Side-chain swaps in a minibinder against a DUF1499 domain-containing protein

The target is a DUF1499 domain-containing protein from Pseudomonadota.

Target sequence: MLAMNTSSAELPACPDSPNCVSSQATDERHRIDPLAFSGSPGEALARLKRAVLSEPRMTIVAEEGAYLQCEARSLIFRFVDDLAFQLDAAQGVIHVRSASRTGHSDFGVNRRRVERIRQAFSQQQ

Starting binder sequence: QITPEDRARFFAVVDAGIEADAERLPQVIAELARFAERYPGELPLGILDLAAEEHLEDSPEVQRRAIREALRELKREARRRLAQ

All structures and binding outcomes described here are computational predictions, and none has been measured.

The first variant puts methionine in place of the binder's Ala36 and threonine in place of Asp49. Predicted binding is much weaker than for the starting design, which remains the reference, and no reliable bound arrangement emerges. Ala36, in helix 2, rests against the target's Phe79. Asp49, in helix 3, hydrogen bonds to the target's Ser74 and to the backbone of Leu75, Ile76 and Phe77. Threonine may be unable to reproduce that network, although the bulkier methionine could also contribute.

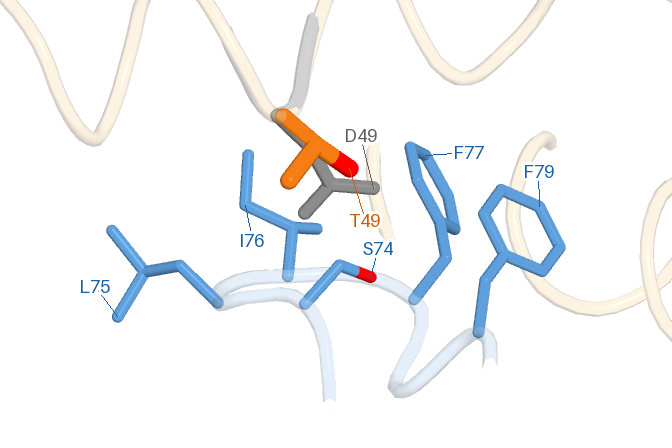
Threonine in place of Asp49, overlaid on the earlier design's pose near target residues Ser74 to Phe77 and Phe79, with the old side chain gray, the new one orange and the target's residues blue. In every panel, a dashed line is a polar contact in that particular model; the text goes by what most predictions agree on, which may be fewer bonds.

With phenylalanine in place of the binder's Pro44 and threonine in place of Leu45, the modelled interaction gets weaker. Phe44 lies against the target's Phe107, which the loop proline only grazes. However, Thr45 keeps only Phe77 of the leucine's two target partners, and Phe79 also loses touch with the binder's Ala36. Poorer coverage of Phe79 may outweigh the gains, which include new contacts from the binder's Pro40 and Glu53.

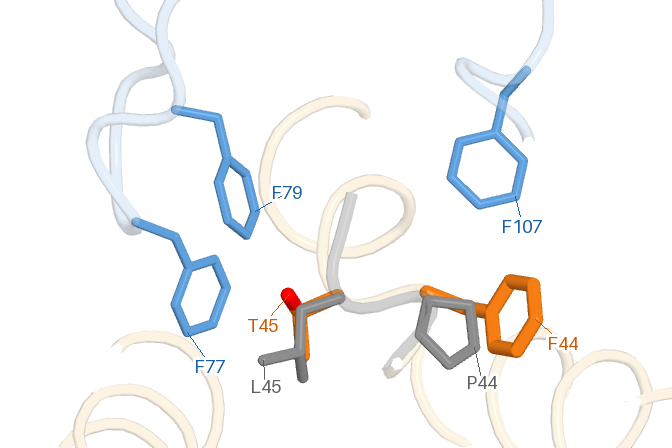
Phenylalanine in place of Pro44 and threonine in place of Leu45, with the target's Phe77, Phe79 and Phe107.

Isoleucine in place of the binder's Leu50 makes predicted binding stronger, and this variant becomes the reference. Both side chains reach from helix 3 to the target's Phe107 and Val109, and the binder's Pro44 now also settles against Phe107. Branching closer to the backbone may give a better fit to this hydrophobic patch.

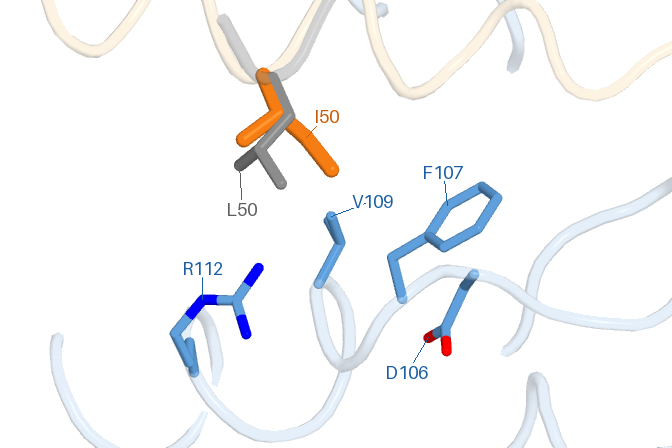
Isoleucine in place of Leu50, with the target's Asp106, Phe107, Val109 and Arg112.

Phenylalanine in place of the binder's Leu45 weakens the modelled interaction, so leucine stays. The ring still meets the target's Phe77 and Phe79, and the binder's Ala36 gains a contact with Phe77. These contacts do not explain the decline, though a rigid ring may fit less comfortably than leucine.

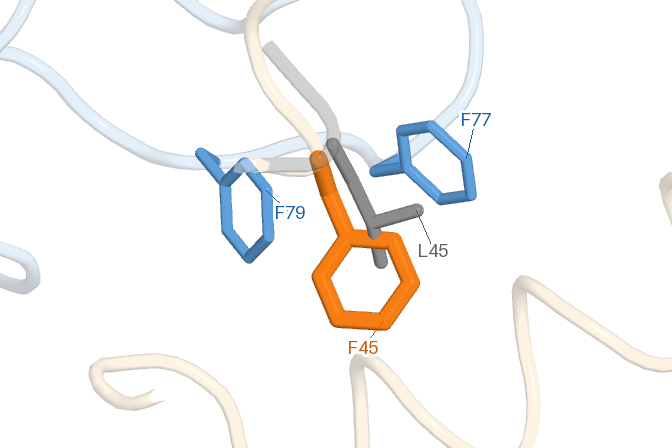
Phenylalanine in place of Leu45, with the target's Phe77 and Phe79.

When isoleucine is put in place of the binder's Asp49, predicted binding is far weaker and the complex cannot be modelled with confidence. Isoleucine's side chain cannot form hydrogen bonds, so it would leave the target's Ser74 and the adjoining loop backbone without their partner. This single swap suggests that the aspartate anchors the interface.

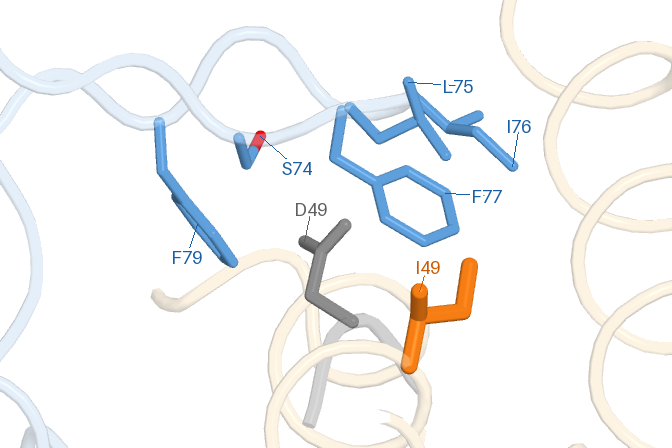
Isoleucine in place of Asp49, with the target's Ser74, Leu75, Ile76, Phe77 and Phe79.

Two swaps in the binder's helix 4, arginine in place of Glu73 and leucine in place of Arg81, strengthen the modelled interaction and are both carried forward. Arg73 brushes the target's Phe107, whereas the glutamate has no consistent partner. Leu81 gives up the arginine's marginal contacts with the target's Ser105 and Phe107. Such peripheral changes offer no clear explanation for the gain.

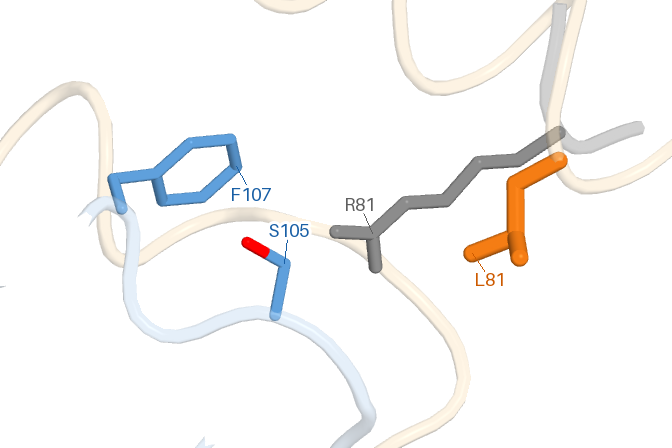
Leucine in place of Arg81, with the target's Ser105 and Phe107.

Glutamate in place of the binder's Asp49, together with isoleucine in place of Glu53, leaves predicted binding much weaker, with no dependable placement on the target. Glutamate keeps the charge, but its extra carbon may push the carboxylate out of register with the target's Ser74 and loop backbone. Isoleucine also removes the salt bridge between Glu53 and the target's Arg57, so the two effects cannot be separated.

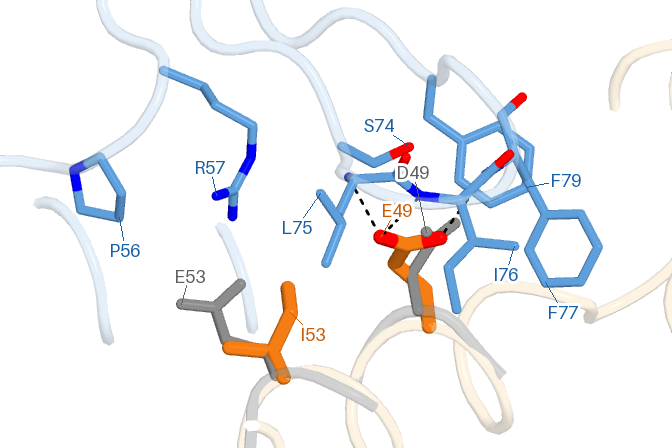
Glutamate in place of Asp49 and isoleucine in place of Glu53, with target residues including Arg57 and Ser74 to Phe77.

The modelled interaction is essentially unchanged by proline in place of the binder's Gly46 and lysine in place of Arg73, and the reference is retained. Glycine, early in helix 3, only skims the target's Phe79, while proline contacts both Phe79 and Phe107. Lysine loses the arginine's faint contact with Phe107. The added hydrophobic contact brings no net benefit in this pairing.

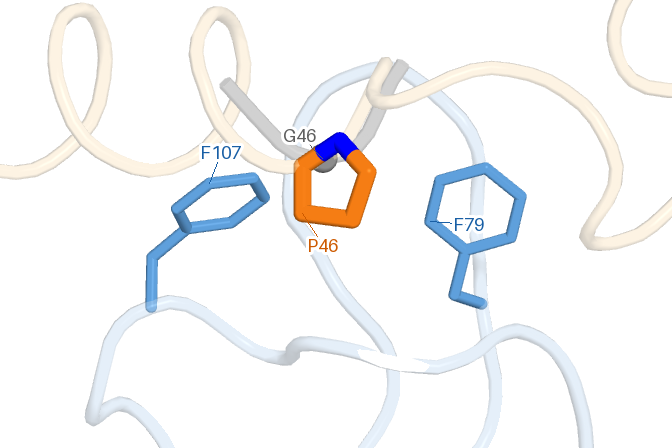
Proline in place of Gly46, with the target's Phe79 and Phe107.

A variant with isoleucine in place of the binder's Asp49 and leucine in place of Glu53 shows far weaker predicted binding and no trustworthy pose. Neither hydrocarbon side chain can supply the hydrogen bonds around the target's Ser74 or the salt bridge to its Arg57. Since Ile49 alone has a similar effect, this says little about position 53.

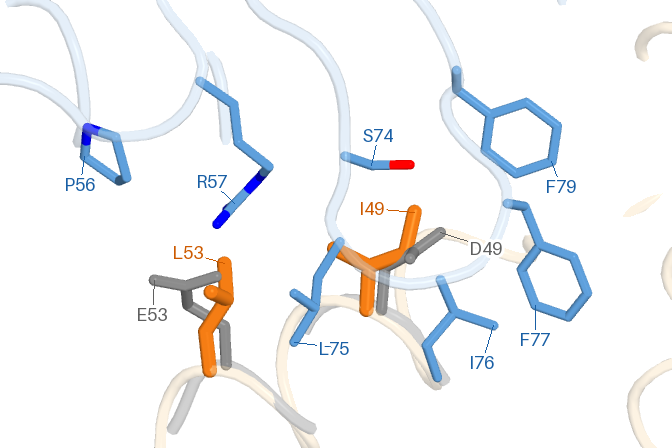
Isoleucine in place of Asp49 and leucine in place of Glu53, overlaid on the earlier design's pose near the target's Arg57 and Ser74 to Phe77.

Restoring glutamate in place of the binder's Arg73 leaves predicted binding about the same, and the reference keeps arginine. The glancing contact with the target's Phe107 disappears without evident cost. Because this variant retains Leu81, the earlier gain from the helix 4 pair probably comes from the swap at position 81.

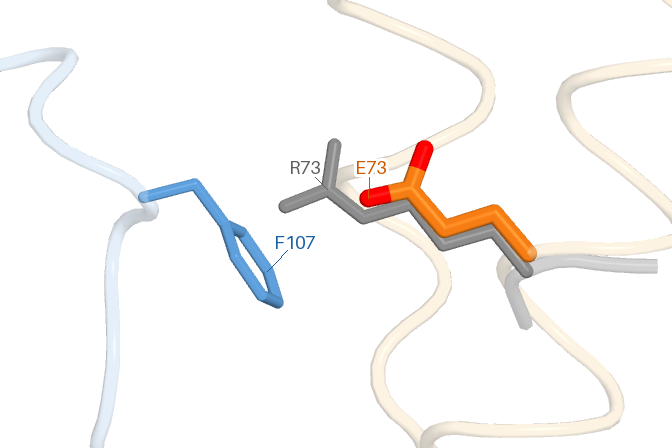
Glutamate in place of Arg73, with the target's Phe107.

Histidine in place of the binder's Leu32 and glutamine in place of Leu56 make little difference to the modelled interaction, and neither is adopted. His32, in helix 2, still lies against the target's Phe77, and Gln56, in a loop, against its Leu75. The binder's Ile29, Ala36 and Pro40 pick up contacts with the target's Ile76, Phe77 and Thr102, respectively. Both positions appear to tolerate polar side chains that preserve their packing.

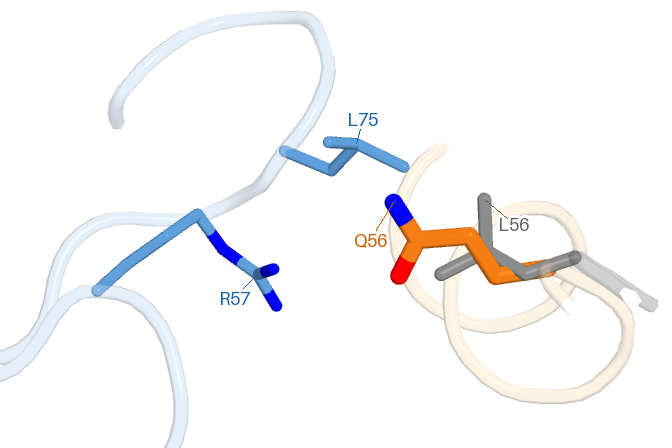
Glutamine in place of Leu56, with the target's Arg57 and Leu75.

Leucine in place of the binder's Ile47 and proline in place of Glu53 make predicted binding much weaker, leaving the binder's position uncertain. In the reference, Ile47 sits against the target's Phe107 and Glu53 pairs with its Arg57. Proline removes that charge pair and may distort helix 3, which carries Asp49. It is the likelier cause, but the milder leucine swap is not tested alone.

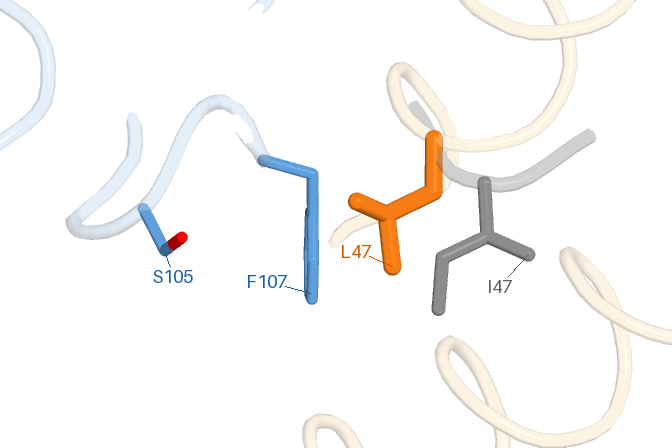
Leucine in place of Ile47, with the target's Ser105 and Phe107.

With methionine in place of the binder's Gly41 and alanine in place of Leu48, the modelled interaction gets far weaker and no convincing complex forms. Gly41 lies in a loop just within reach of the target's Thr102 and Gly103, where methionine could crowd the surface or alter the turn. Alanine is probably too short to cover the target's Phe77 as Leu48 does. Either swap could be responsible.

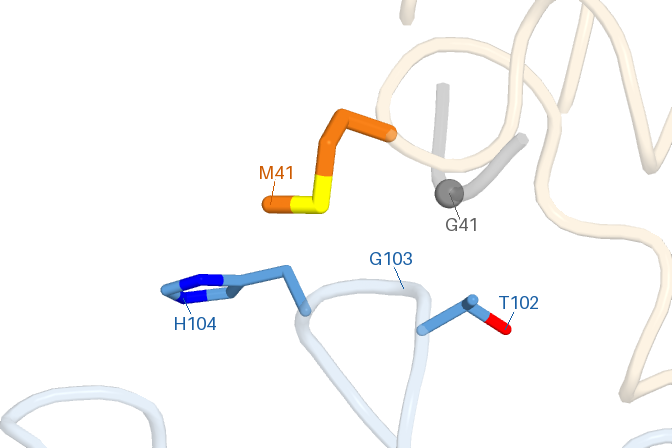
Methionine in place of Gly41, with the target's Thr102, Gly103 and His104.

Glycine in place of the binder's Ala33 and leucine in place of Gly46 give stronger predicted binding, and both enter the reference. Gly33, in helix 2, retains only a trace of the alanine's contact with the target's Phe77. Leu46 goes well beyond the glycine's light touch on Phe79, lying against the target's Phe79, Asp106 and Phe107. Filling this space plausibly helps, but proline also reaches both rings without a gain, and a contribution from Gly33 cannot be excluded.

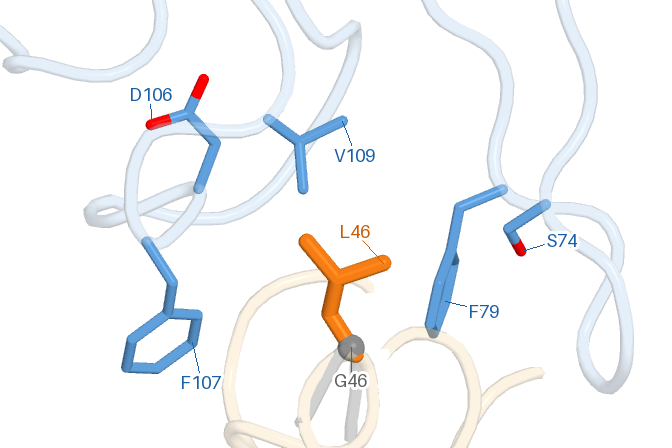
Leucine in place of Gly46, with target residues including Phe79, Asp106, Phe107 and Val109.

Predicted binding is much weaker with tyrosine in place of each of the binder's Asp49 and Ile50, and no reliable pose is found. One ring replaces the compact carboxylate held by the target's Ser74 and loop backbone. The other must fit where isoleucine meets the target's Phe107 and Val109. Lost hydrogen bonds and crowding are both plausible causes.

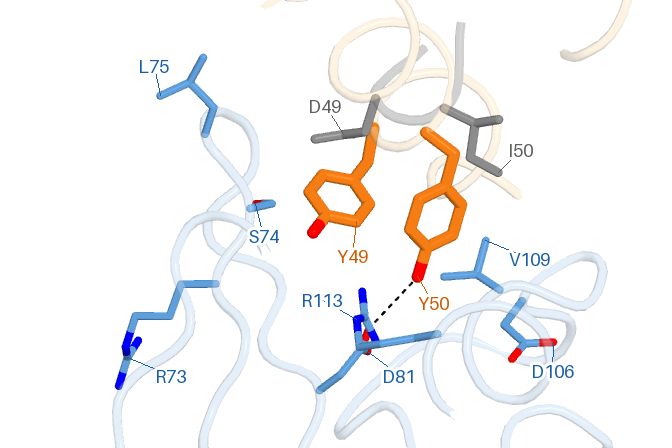
Tyrosine in place of both Asp49 and Ile50, with target residues including Ser74, Leu75, Asp106 and Val109.

Isoleucine in place of the binder's Asp49, now in the reference containing Leu46, again makes the modelled interaction far weaker, without a credible bound arrangement. The additional packing nearby apparently cannot make up for the hydrogen bonds to the target's Ser74 and the backbone of Leu75 to Phe77.

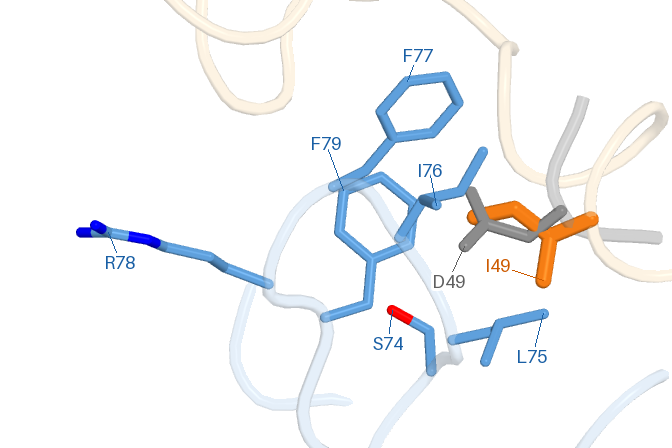
Isoleucine in place of Asp49, with target residues Ser74 to Phe79.

Glutamate in place of the binder's Leu32 and phenylalanine in place of Leu56 result in much weaker predicted binding. Glu32 still touches the target's Phe77, but brings a negative charge to a hydrophobic surface. Phe56 has no stable contact where leucine meets the target's Leu75. The binder's Ile29 also loses the target's Phe77, and Leu46 loses Phe107. As histidine and glutamine are tolerated at these positions, charge at 32 or ring bulk at 56 may be to blame.

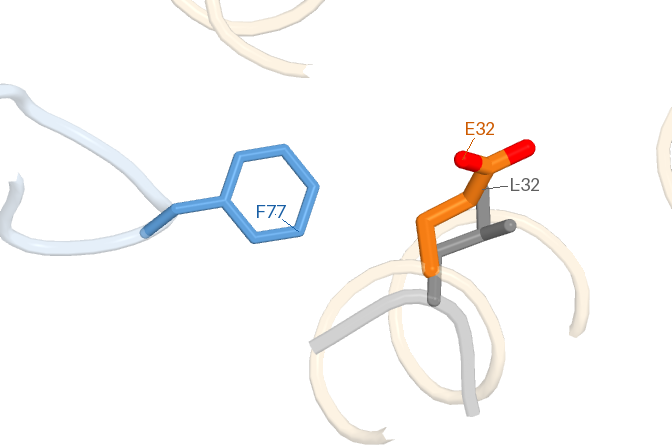
Glutamate in place of Leu32, with the target's Phe77.

The best design overall carries Gly33, Leu46, Ile50, Arg73 and Leu81. Its interface is modelled with confidence, and its predicted binding is much stronger than that of the starting design.

Final binder sequence: QITPEDRARFFAVVDAGIEADAERLPQVIAELGRFAERYPGELPLLILDIAAEEHLEDSPEVQRRAIREALRRLKREARRLLAQ

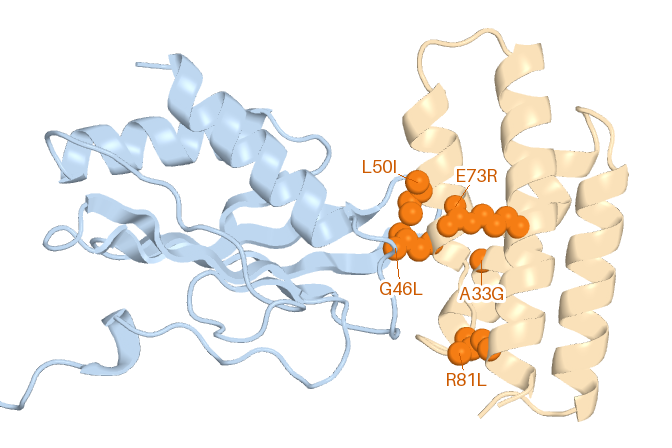
The whole final complex, with the target pale blue, the binder pale orange and the side chains that differ from the start as orange spheres.

The predictions favor a binder that sets a short carboxylate, Asp49, against the target's Ser74 and the backbone of Leu75 to Phe77, and surrounds it with hydrophobic packing, mostly from helix 3. The binder's Leu45 and Leu48, supported by Ile29, Leu32 and Ala36, cover the target's Phe77 and Phe79, with leucine preferred to phenylalanine at position 45. Binder residues Leu46, Ile47 and Ile50 gather around the target's Phe107, with isoleucine preferred to leucine at 50. The binder's Ala52 and Leu56 meet the target's Ile76 and Leu75, while Glu53 pairs with its Arg57. At the binder's periphery, leucine appears better than arginine at 81, and position 73 is permissive.

The clearest change to avoid is replacing the binder's Asp49, since every variant lacking it has far weaker predicted binding. With less certainty, because these swaps occur only in pairs, the predictions also disfavor removing Glu53, shrinking Leu45 or Leu48, adding bulk at 41, 50 or 56, and placing a negative charge at 32.